# Fitting an antibody to a bacterial GIY-YIG domain-containing protein

An arginine on an exposed loop marks the site this antibody Fv faces on its target, a bacterial GIY-YIG domain-containing protein.

Target sequence: MLPGAVSGAWVVYMVCCRDGTLYTGATNHLERRLATHNRGRGAAYTRARLPVTLVWSEPAVDRSAALRREAALKRLSRAAKLRLVHQASNDPGSN

Starting design: VH: QITLKESGPTLVKPTQTLTLTCTVSGFDLSEYHVHWIRQPPGKALEWLGVIRMFGQKYYNAAFMSRLTITKDNSKNQVVLTMNNMDPVDTATYYCARNDVGISGLPYWGQGTLVTVSS VL: DIQMTQSPSSLSASVGDRVTITCKASQDVYKYLAWYQQKPGKAPKLLIYDATNRYTGVPDRFSGSGYGTDFTFTISSLQPEDIATYFCQQGSGYSDTFGQGTKLEIK

The two are predicted to dock like this:
Amino acid sequence: MLPGAVSGAWVVYMVCCRDGTLYTGATNHLERRLATHNRGRGAAYTRARLPVTLVWSEPAVDRSAALRREAALKRLSRAAKLRLVHQASNDPGSN
Amino acid sequence: QITLKESGPTLVKPTQTLTLTCTVSGFDLSEYHVHWIRQPPGKALEWLGVIRMFGQKYYNAAFMSRLTITKDNSKNQVVLTMNNMDPVDTATYYCARNDVGISGLPYWGQGTLVTVSS
Amino acid sequence: DIQMTQSPSSLSASVGDRVTITCKASQDVYKYLAWYQQKPGKAPKLLIYDATNRYTGVPDRFSGSGYGTDFTFTISSLQPEDIATYFCQQGSGYSDTFGQGTKLEIK
């Protein structure tokens, strides 16, 4: 069993909010964190922008790595975030 | 210039399926959400649903059993399908686009009146 | 769903009057409330977003205030071209909800 393949593995993620903004977070339980957001129990930013939908995620080796990566992603421009999501996306553009 | 335009049939018989197309220009569908709203004659606006920039869909619960929204980013089209039409569904149907980070919908199509009658 | 109760349902006022319309949300919508003007046969036009901000090109006689559940829309000096129906819309919940509208007439 590889580290990070089990529940409790750290990830950095982005969600798309109802207003079209992208919110970046880090967690060691992604499914639970997304449910917490959508119940209105998450960050102040997302509570007023529900529902949120996961659009990107990336594993991190530990909590410190996840928090550093989260901070780096928060500094990206919207265009850079969109490129990151589209490169990983199951929506390759219809042509 | 940002535009949205609704097209499709103006007359539908009860029980038939309505299909409306919203054709957009001046922006990329992969970067904005598109909503459908309707308004029965003389009545309030009624939100039907949204298809988000990454393809996620959310519907008004009152319509979700018969409502489908899809899109094709490369054709600049968003499609509304509503099954089992009834005369109470007679309304002007609008598509509208958000602006990122604000409440409300600043860009609307002109609307298309759909009449449901025998 | 979040219910939006708009008051009054109709209103008659004279040119130059201050006009006030209110919306009450059944639960907290924070600042995420918009106001629209709609003239017969036309699509709604966004006037106010995020409760207080005028959208681009909107005259400064139109203003909004409020936060949470109680919101107010004001026309500081009514003009003849302001005859329309006005709607509020919350943008905080899973579905957007519009108020039932206020029909504004000039007497």
């Amino acid at each position: 069993m590889l580290p990070g393949a089990v529940s409790g593995a750290w990830v950095v993620y982005m969600v798309c909010c109802r207003d079209g903004t992208l919110y970046t977070g880090a967690t060691n339980h992604l499914e639970r964190r997304l449910a917490t957001h959508n119940r209105g129990r998450g960050a102040a930013y997302t509570r007023a922008r529900l529902p949120v939908t996961l659009v990107w995620s990336e594993p991190a080796v530990d909590r410190s790595a996840a928090l550093r990566r989260e901070a780096a992603l928060k500094r990206l421009s919207r265009a850079a975030k969109l490129r990151l999501v589209h490169q990983a996306s199951n929506d390759p553009g219809s042509n | 210039q940002i535009t949205l335009k609704e097209s499709g049939p103006t007359l539908v018989k009860p029980t038939q399926t309505l299909t409306l197309t919203c054709t957009v220009s001046g922006f990329d569908l992969s970067e904005y959400h598109v909503h459908w709203i309707r308004q029965p004659p003389g009545k309030a606006l009624e939100w039907l649903g949204v298809i988000r920039m990454f393809g996620q869909k959310y519907y008004n619960a009152a319509f979700m059993s018969r409502l489908t929204i899809t899109k094709d980013n490369s054709k600049n089209q968003v499609v509304l399908t509503m099954n089992n039409m009834d005369p109470v569904d007679t309304a002007t149907y609008y598509c509208a686009r958000n602006d990122v980070g604000i409440s409300g919908l600043p860009y609307w199509g002109q609307g298309t009146l759909v009449t449901v009658s025998s | 769903d979040i219910q939006m109760t708009q008051s009054p349902s109709s209103l008659s006022a004279s040119v130059g009057d201050r006009v006030t319309i209110t919306c009450k949300a059944s639960q907290d919508v924070y600042k995420y409330l918009a106001w629209y003007q709609q003239k017969p046969g036309k699509a709604p036009k966004l006037l106010i977003y995020d409760a207080t901000n005028r959208y681009t090109g909107v005259p400064d006689r139109f203003s909004g205030s409020g936060y949470g559940t109680d919101f107010t829309f004001t026309i500081s000096s009514l003009q003849p071209e302001d005859i329309a129906t006005y709607f509020c819309q919350q943008g905080s919940g899973y579905s957007d909800t519009f108020g039932q509208g206020t029909k504004l007439e000039i007497k």

Every structure and every effect on binding here is a computational prediction, not a measurement. Numbering is sequential along each chain. Antibody residues are labelled heavy-chain or light-chain; all others, including that arginine, Arg18, belong to the target. Each mutant is built from the running best and compared with it.

## 1. Light-chain position 91

In CDR-L3, light-chain Gly91 hydrogen-bonds to Arg18 through its backbone. Is glycine 91 to serine worth pursuing?

No, it is predicted to bind worse. Serine keeps the backbone bond, so the contacts leave the decline unexplained.

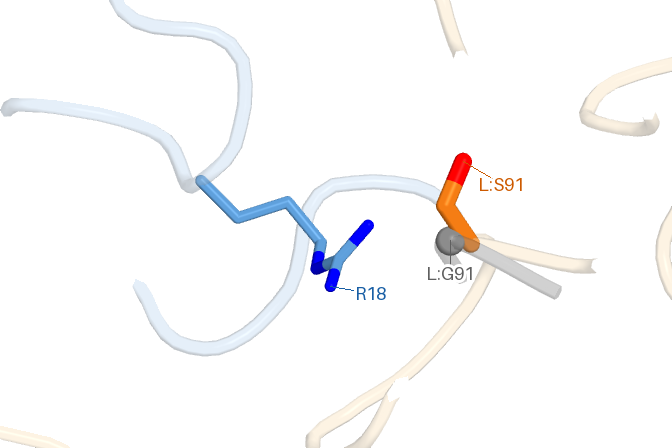
Light-chain glycine 91 to serine beside Arg18, with the old side chain gray, the new orange and target residues blue. These views use one predicted model apiece and draw its polar contacts as dashes; the text counts only contacts that most of the models share.

## 2. Heavy-chain position 53

In CDR-H2, heavy-chain Met53 rests against Cys16 and Gly20. Would methionine 53 to tyrosine make a stronger or weaker candidate?

Far weaker, by prediction. Tyrosine keeps those contacts and adds hydrogen bonds to Arg78 and the Gly20 backbone. Its rigid, polar-tipped ring may fit less comfortably than flexible methionine.

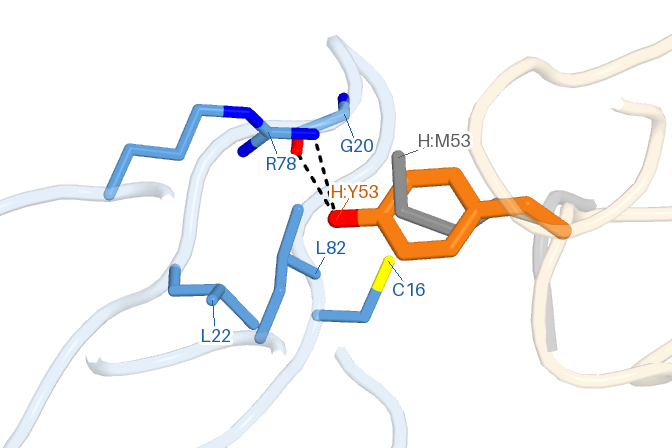
Heavy-chain methionine 53 to tyrosine near Cys16, Gly20 and Arg78.

## 3. Light-chain positions 91, 92 and 93

Light-chain glycine 91 to leucine, serine 92 to glutamate and glycine 93 to tyrosine replace residues whose backbones hydrogen-bond to Arg18. Is this the better binder?

No, it is predicted worse. Light-chain Glu92 gains a salt bridge to Arg18, but light-chain Tyr93 loses its backbone bond, and contacts with Ala48, Arg49 and His86 lapse elsewhere. The losses may outweigh the new charge pair.

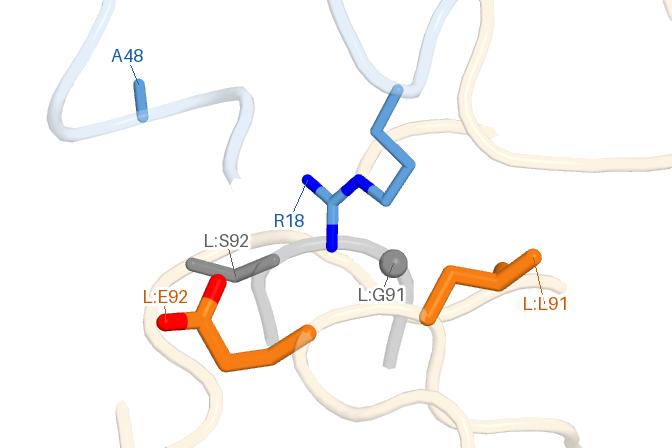
Light-chain serine 92 to glutamate and glycine 91 to leucine, with Arg18 and Ala48.

## 4. Light-chain position 95

Light-chain Ser95 only grazes Arg18. Which word fits binding after serine 95 to threonine: stronger or weaker?

Much weaker, as modelled. Threonine makes no lasting contact, and heavy-chain His33 loses its hold on Cys17 and Gly20. The extra methyl group may disturb neighboring loops.

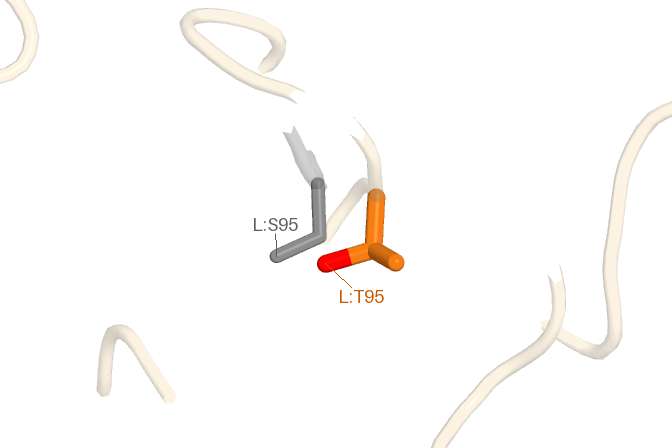
Light-chain serine 95 to threonine, with no target residue near enough to draw.

## 5. Heavy-chain position 53

Consider heavy-chain methionine 53 to arginine, where methionine meets Cys16 and Gly20. Does it raise, lower or preserve binding?

It sharply lowers predicted binding, and the mutant cannot be placed reliably. Together with the tyrosine result, this suggests a preference for a modest, nonpolar side chain.

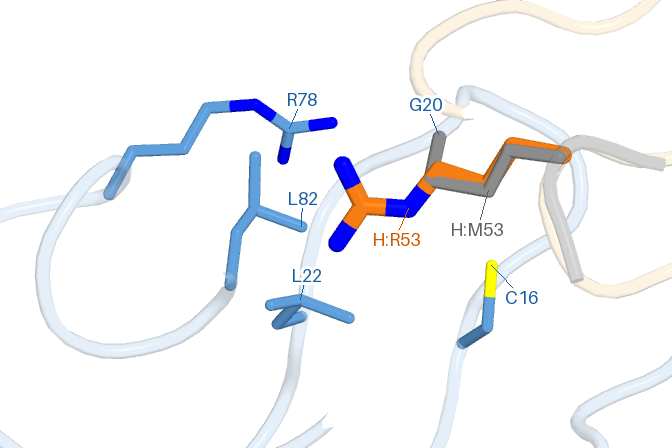
Heavy-chain methionine 53 to arginine, laid onto the earlier design's pose near Cys16, Gly20 and Arg78.

## 6. Heavy-chain 30 and 100, light-chain 96

The mutations are heavy-chain serine 30 to asparagine and valine 100 to proline, plus light-chain aspartate 96 to asparagine. The serine skims His86, the valine meets Thr21 and Arg78, and the aspartate salt-bridges Arg18. Harmful or helpful?

Very harmful, by prediction, with no dependable pose. Neutralizing Arg18's partner or stiffening CDR-H3 could be responsible, but neither is isolated.

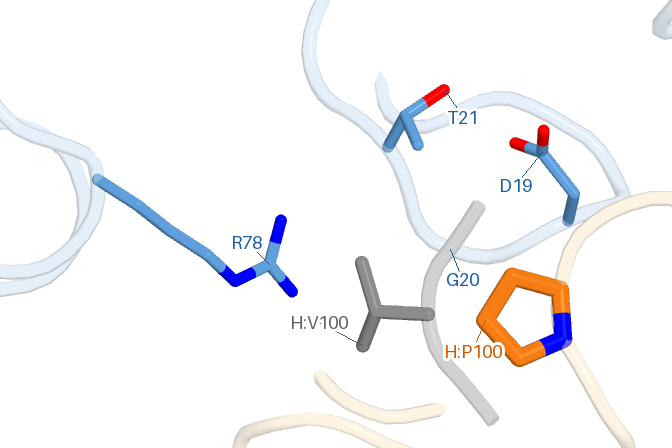
Heavy-chain valine 100 to proline, with Thr21 and Arg78.

## 7. Heavy-chain 30 and 98, light-chain 94

Heavy-chain serine 30 to threonine and asparagine 98 to leucine join light-chain tyrosine 94 to lysine. The serine skims His86, the asparagine hydrogen-bonds to the Asp19 backbone, and the tyrosine bonds to Asn38 while covering Leu50 and Pro51. Is this mutant worth pursuing?

Yes, it is expected to bind better and becomes the running best. Threonine now meets His86, leucine Asp19 and lysine Pro51, while the heavy-chain Glu31 backbone bonds to Arg78. Closer packing may repay the lost hydrogen bonds.

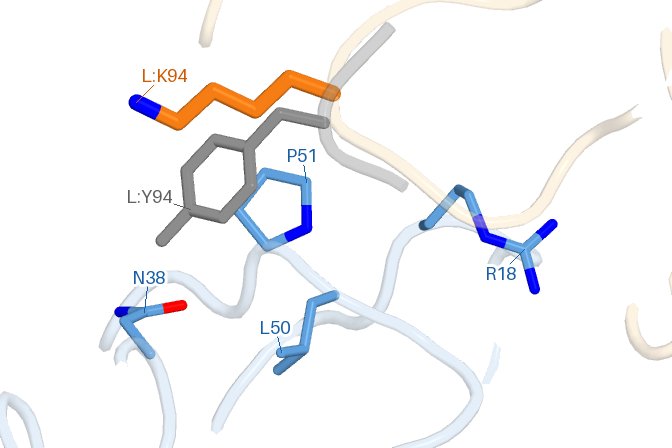
Light-chain tyrosine 94 to lysine near Asn38, Leu50 and Pro51.

## 8. Light-chain position 32

In CDR-L1, light-chain Tyr32 leans on Ala48. Would tyrosine 32 to valine be a stronger or weaker candidate?

Stronger, the prediction suggests, and it is carried forward. Valine still reaches this helical alanine, so a compact side chain may suffice. The contacts hardly explain the gain: light-chain Lys31 approaches like-charged Arg49, and heavy-chain His33 loses its bond to Arg18.

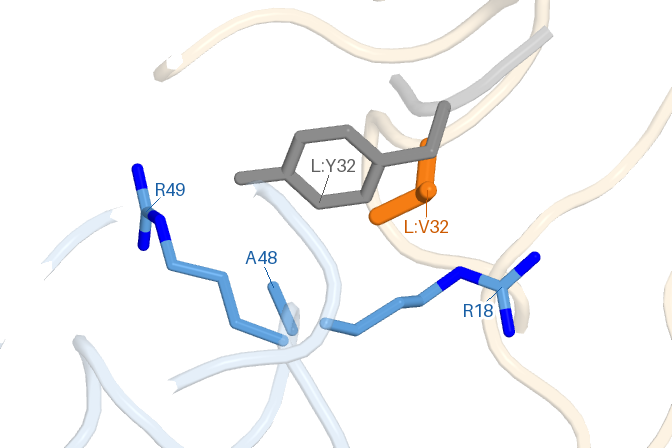
Light-chain tyrosine 32 to valine beside Ala48 and Arg49.

## 9. Heavy-chain position 33

In CDR-H1, heavy-chain His33 hydrogen-bonds to the backbones of Cys17 and Gly20. Is histidine 33 to threonine predicted to bind better?

No, it is predicted far worse. Threonine makes no stable contact and the pose shifts, probably because it is too short to anchor the target loop.

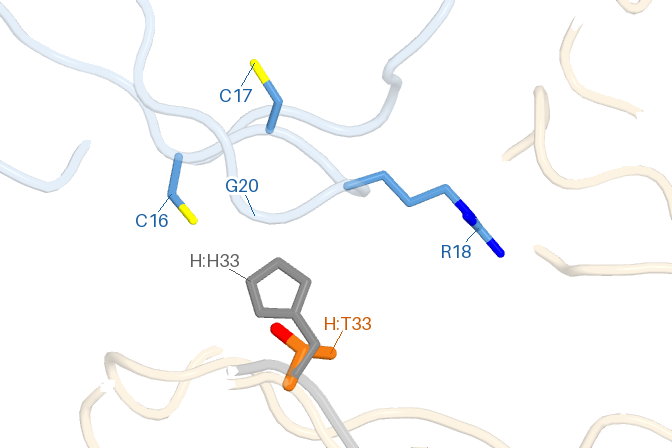
Heavy-chain histidine 33 to threonine near Cys17, Arg18 and Gly20.

## 10. Heavy-chain 58 and 100, light-chain 91

Take heavy-chain tyrosine 58 to phenylalanine and valine 100 to isoleucine, with light-chain glycine 91 to tyrosine. The old tyrosine meets Pro51 and hydrogen-bonds to Thr53, the valine touches Gly20, Thr21 and Arg78, and the glycine bonds to Arg18. Stronger or weaker?

Stronger, as computed, and all three enter the running best. Phenylalanine covers Pro51 and Thr53, isoleucine meets Gly20 and Arg78, and the new tyrosine lies against Arg18. The heavy-chain Ser103 backbone also bonds to Arg18, and light-chain Asp28 salt-bridges Arg47. Aromatic rings suit arginine's flat, charged end, which may contribute.

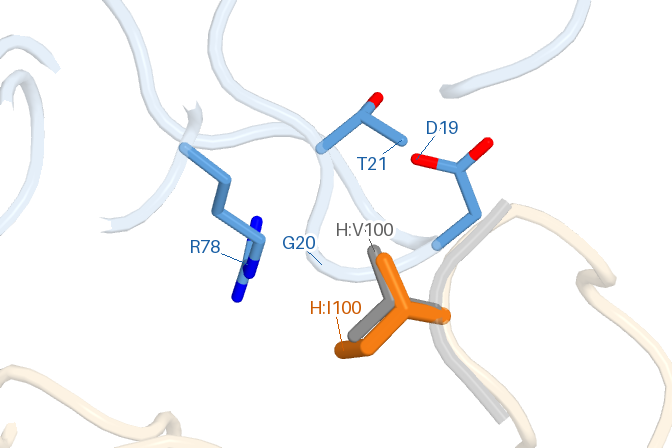
Heavy-chain valine 100 to isoleucine near Gly20, Thr21 and Arg78.

## 11. Heavy-chain 100, light-chain 28 and 31

Consider heavy-chain isoleucine 100 to valine, with light-chain aspartate 28 to asparagine and lysine 31 to arginine. The isoleucine touches Gly20 and Arg78, the aspartate pairs with Arg47, and the lysine brushes Ala48. Is binding raised, lowered or preserved?

Predicted binding is lowered. Valine meets Thr21 and Arg78, but neither new light-chain residue holds a contact. CDR-L1 releases Arg47 and Ala48, perhaps for want of the salt bridge.

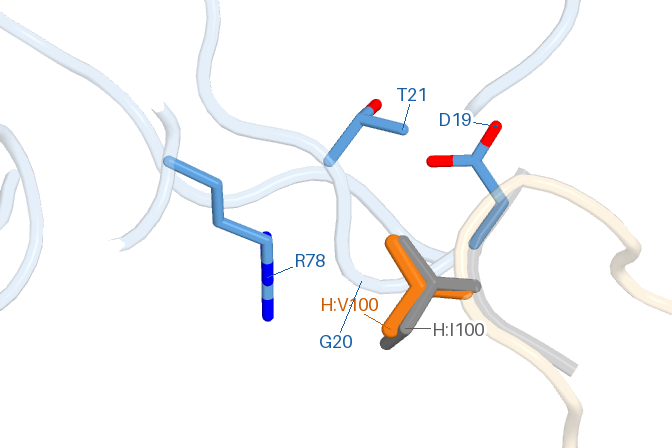
Heavy-chain isoleucine 100 to valine near Gly20, Thr21 and Arg78.

## 12. Heavy-chain positions 58, 101 and 102

The heavy-chain mutations are phenylalanine 58 to tyrosine, glycine 101 to valine and isoleucine 102 to glutamine. The phenylalanine covers Pro51 and Thr53; the glycine bonds backbone to backbone with Asp19, which the isoleucine grazes. Harmful or helpful?

Severely harmful, as modelled. Tyrosine regains its Thr53 hydrogen bond, but valine and glutamine make no lasting contact. Branched valine may disfavor the loop shape that reaches Asp19.

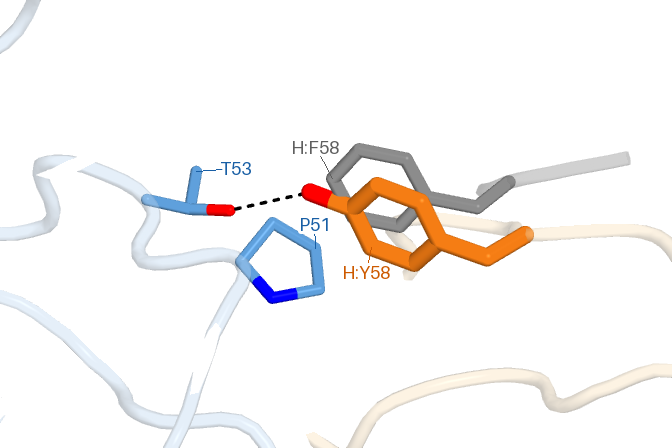
Heavy-chain phenylalanine 58 to tyrosine beside Pro51 and Thr53.

## 13. Heavy-chain 100, light-chain 32 and 91

Heavy-chain isoleucine 100 to valine accompanies light-chain valine 32 to tyrosine and tyrosine 91 to serine. The outgoing isoleucine touches Gly20 and Arg78, the valine Ala48, and the tyrosine Arg18. Is this worth pursuing?

No, it is expected to bind far worse. The first two positions keep their partners, but serine offers Arg18 only a backbone bond, and the Arg47 salt bridge disappears. Looser enclosure of Arg18 may be part of the cost.

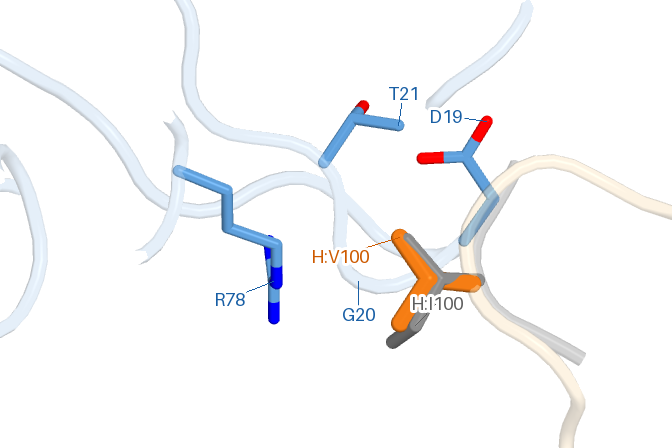
Heavy-chain isoleucine 100 to valine, with Asp19, Gly20, Thr21 and Arg78.

## 14. Heavy-chain 52, light-chain 30 and 91

Heavy-chain arginine 52 to histidine joins light-chain tyrosine 30 to serine and tyrosine 91 to glycine. The arginine hydrogen-bonds to the Cys16 and Pro51 backbones, the first tyrosine covers Arg47 and Ala48, and the second meets Arg18. A stronger or weaker candidate?

Weaker, by prediction. Histidine and serine scarcely reach the target, glycine bonds to Arg18 through its backbone, and the Arg47 salt bridge breaks. The smaller side chains probably leave gaps.

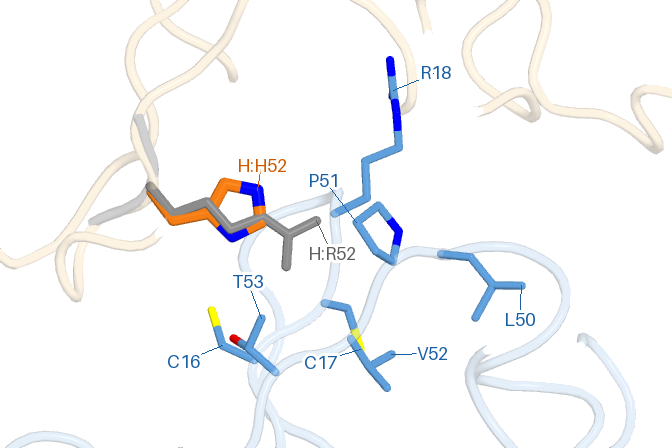
Heavy-chain arginine 52 to histidine near Cys16, Cys17 and Pro51.

## 15. Light-chain position 89

Light-chain Gln89 lies at the edge of Arg18's reach. Does glutamine 89 to phenylalanine make the better binder?

No, it is predicted comparable, and the running best stands. Phenylalanine holds no contact, and the small rearrangements around Arg18 seem to balance.

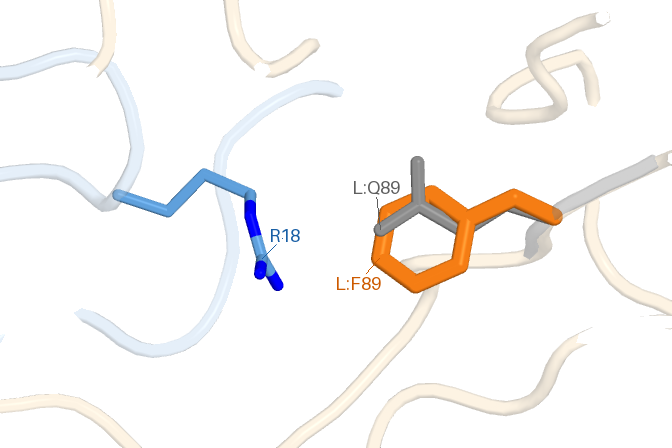
Light-chain glutamine 89 to phenylalanine, with Arg18.

## 16. Heavy-chain 101 and 102, light-chain 30

Take heavy-chain glycine 101 to arginine and isoleucine 102 to asparagine, with light-chain tyrosine 30 to valine. The glycine bonds to Asp19, the isoleucine grazes it, and the tyrosine covers Arg47 and Ala48. Stronger or weaker?

Much weaker, as computed. Arginine keeps the backbone bond and reaches Thr21, and asparagine skims Asp19, but valine loses contact, the Arg47 salt bridge goes and the pose shifts. Crowding in CDR-H3 or a looser CDR-L1 could explain it.

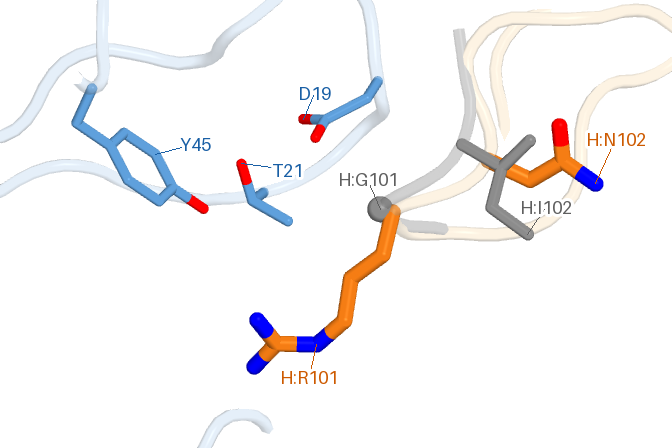
Heavy-chain glycine 101 to arginine and isoleucine 102 to asparagine near Asp19, Thr21 and Tyr45.

## 17. Heavy-chain position 52

Consider heavy-chain arginine 52 to phenylalanine, where arginine hydrogen-bonds to the Cys16 and Pro51 backbones. Does it raise, lower or preserve binding?

It preserves predicted binding, and arginine stays. The ring spreads across Cys16, Cys17, Arg18, Pro51 and Thr53, so broad packing apparently compensates for the hydrogen bonds.

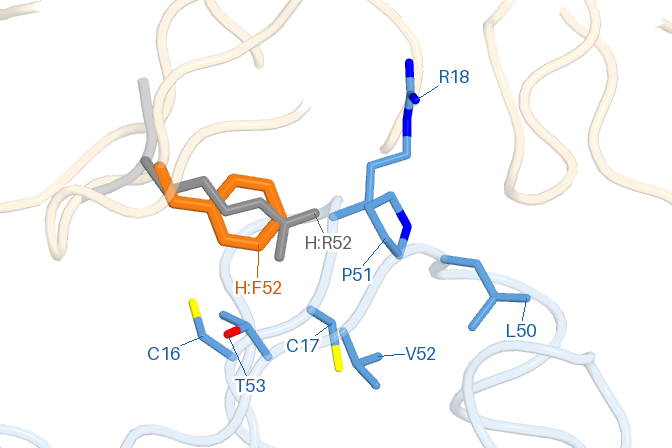
Heavy-chain arginine 52 to phenylalanine among Cys16, Arg18, Pro51 and Thr53.

## 18. Light-chain position 93

Light-chain Gly93 now just brushes Leu50 and Pro51. Is glycine 93 to tyrosine harmful or helpful?

Neither, by prediction, and glycine stays. Tyrosine settles against Asn38, Leu50 and Pro51; the contacts do not reveal why this brings no gain.

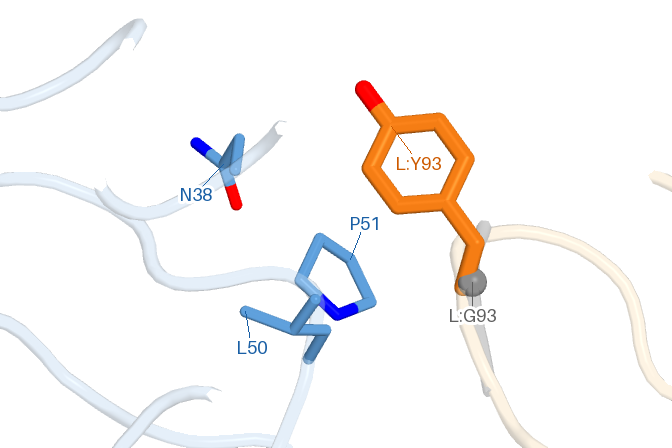
Light-chain glycine 93 to tyrosine near Asn38, Leu50 and Pro51.

## What this target wants

The overall best is mutant 10, which includes the mutations of mutants 7 and 8. Its interface is confidently modelled, and it is predicted to bind far better than the start.

Final design: VH: QITLKESGPTLVKPTQTLTLTCTVSGFDLTEYHVHWIRQPPGKALEWLGVIRMFGQKFYNAAFMSRLTITKDNSKNQVVLTMNNMDPVDTATYYCARLDIGISGLPYWGQGTLVTVSS VL: DIQMTQSPSSLSASVGDRVTITCKASQDVYKVLAWYQQKPGKAPKLLIYDATNRYTGVPDRFSGSGYGTDFTFTISSLQPEDIATYFCQQYSGKSDTFGQGTKLEIK

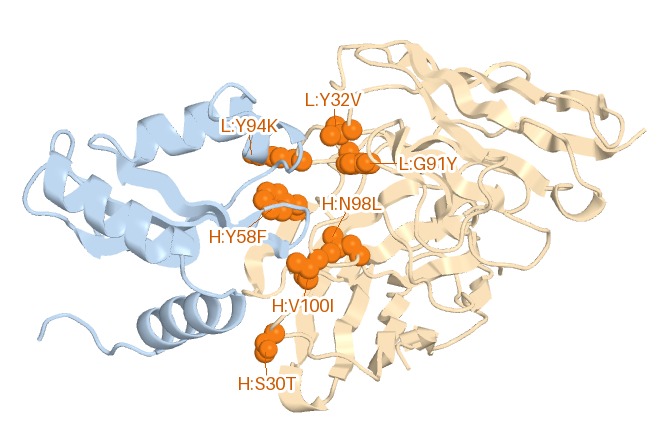
The final complex, target pale blue and antibody pale orange, with side chains that differ from the start as orange spheres.

The predictions favor surrounding Arg18 with an acid, light-chain Asp96, and with rings, light-chain Tyr91 and heavy-chain His33. That histidine also anchors the Cys17 backbone, while heavy-chain Gly101 bonds to Asp19. Aliphatic heavy-chain Leu98 and Ile100 cover Asp19, Gly20 and Arg78.

On one flank they favor flexible, nonpolar heavy-chain Met53 against Cys16, arginine or phenylalanine at heavy-chain 52, and heavy-chain Phe58 over Pro51. Heavy-chain Phe54, never varied, fills the largely hydrophobic patch around Val55, Leu82 and Val85. On the other flank, they favor acidic light-chain Asp28 and aromatic light-chain Tyr30 at Arg47, with compact light-chain Val32 at Ala48. Many of these preferences come from combined mutations and remain individually tentative.

The predictions argue against tyrosine or arginine at heavy-chain 53, threonine at heavy-chain 33 or light-chain 95, and combinations that enlarge heavy-chain Gly101 or remove either salt bridge. Added contacts alone do not ensure better predicted binding.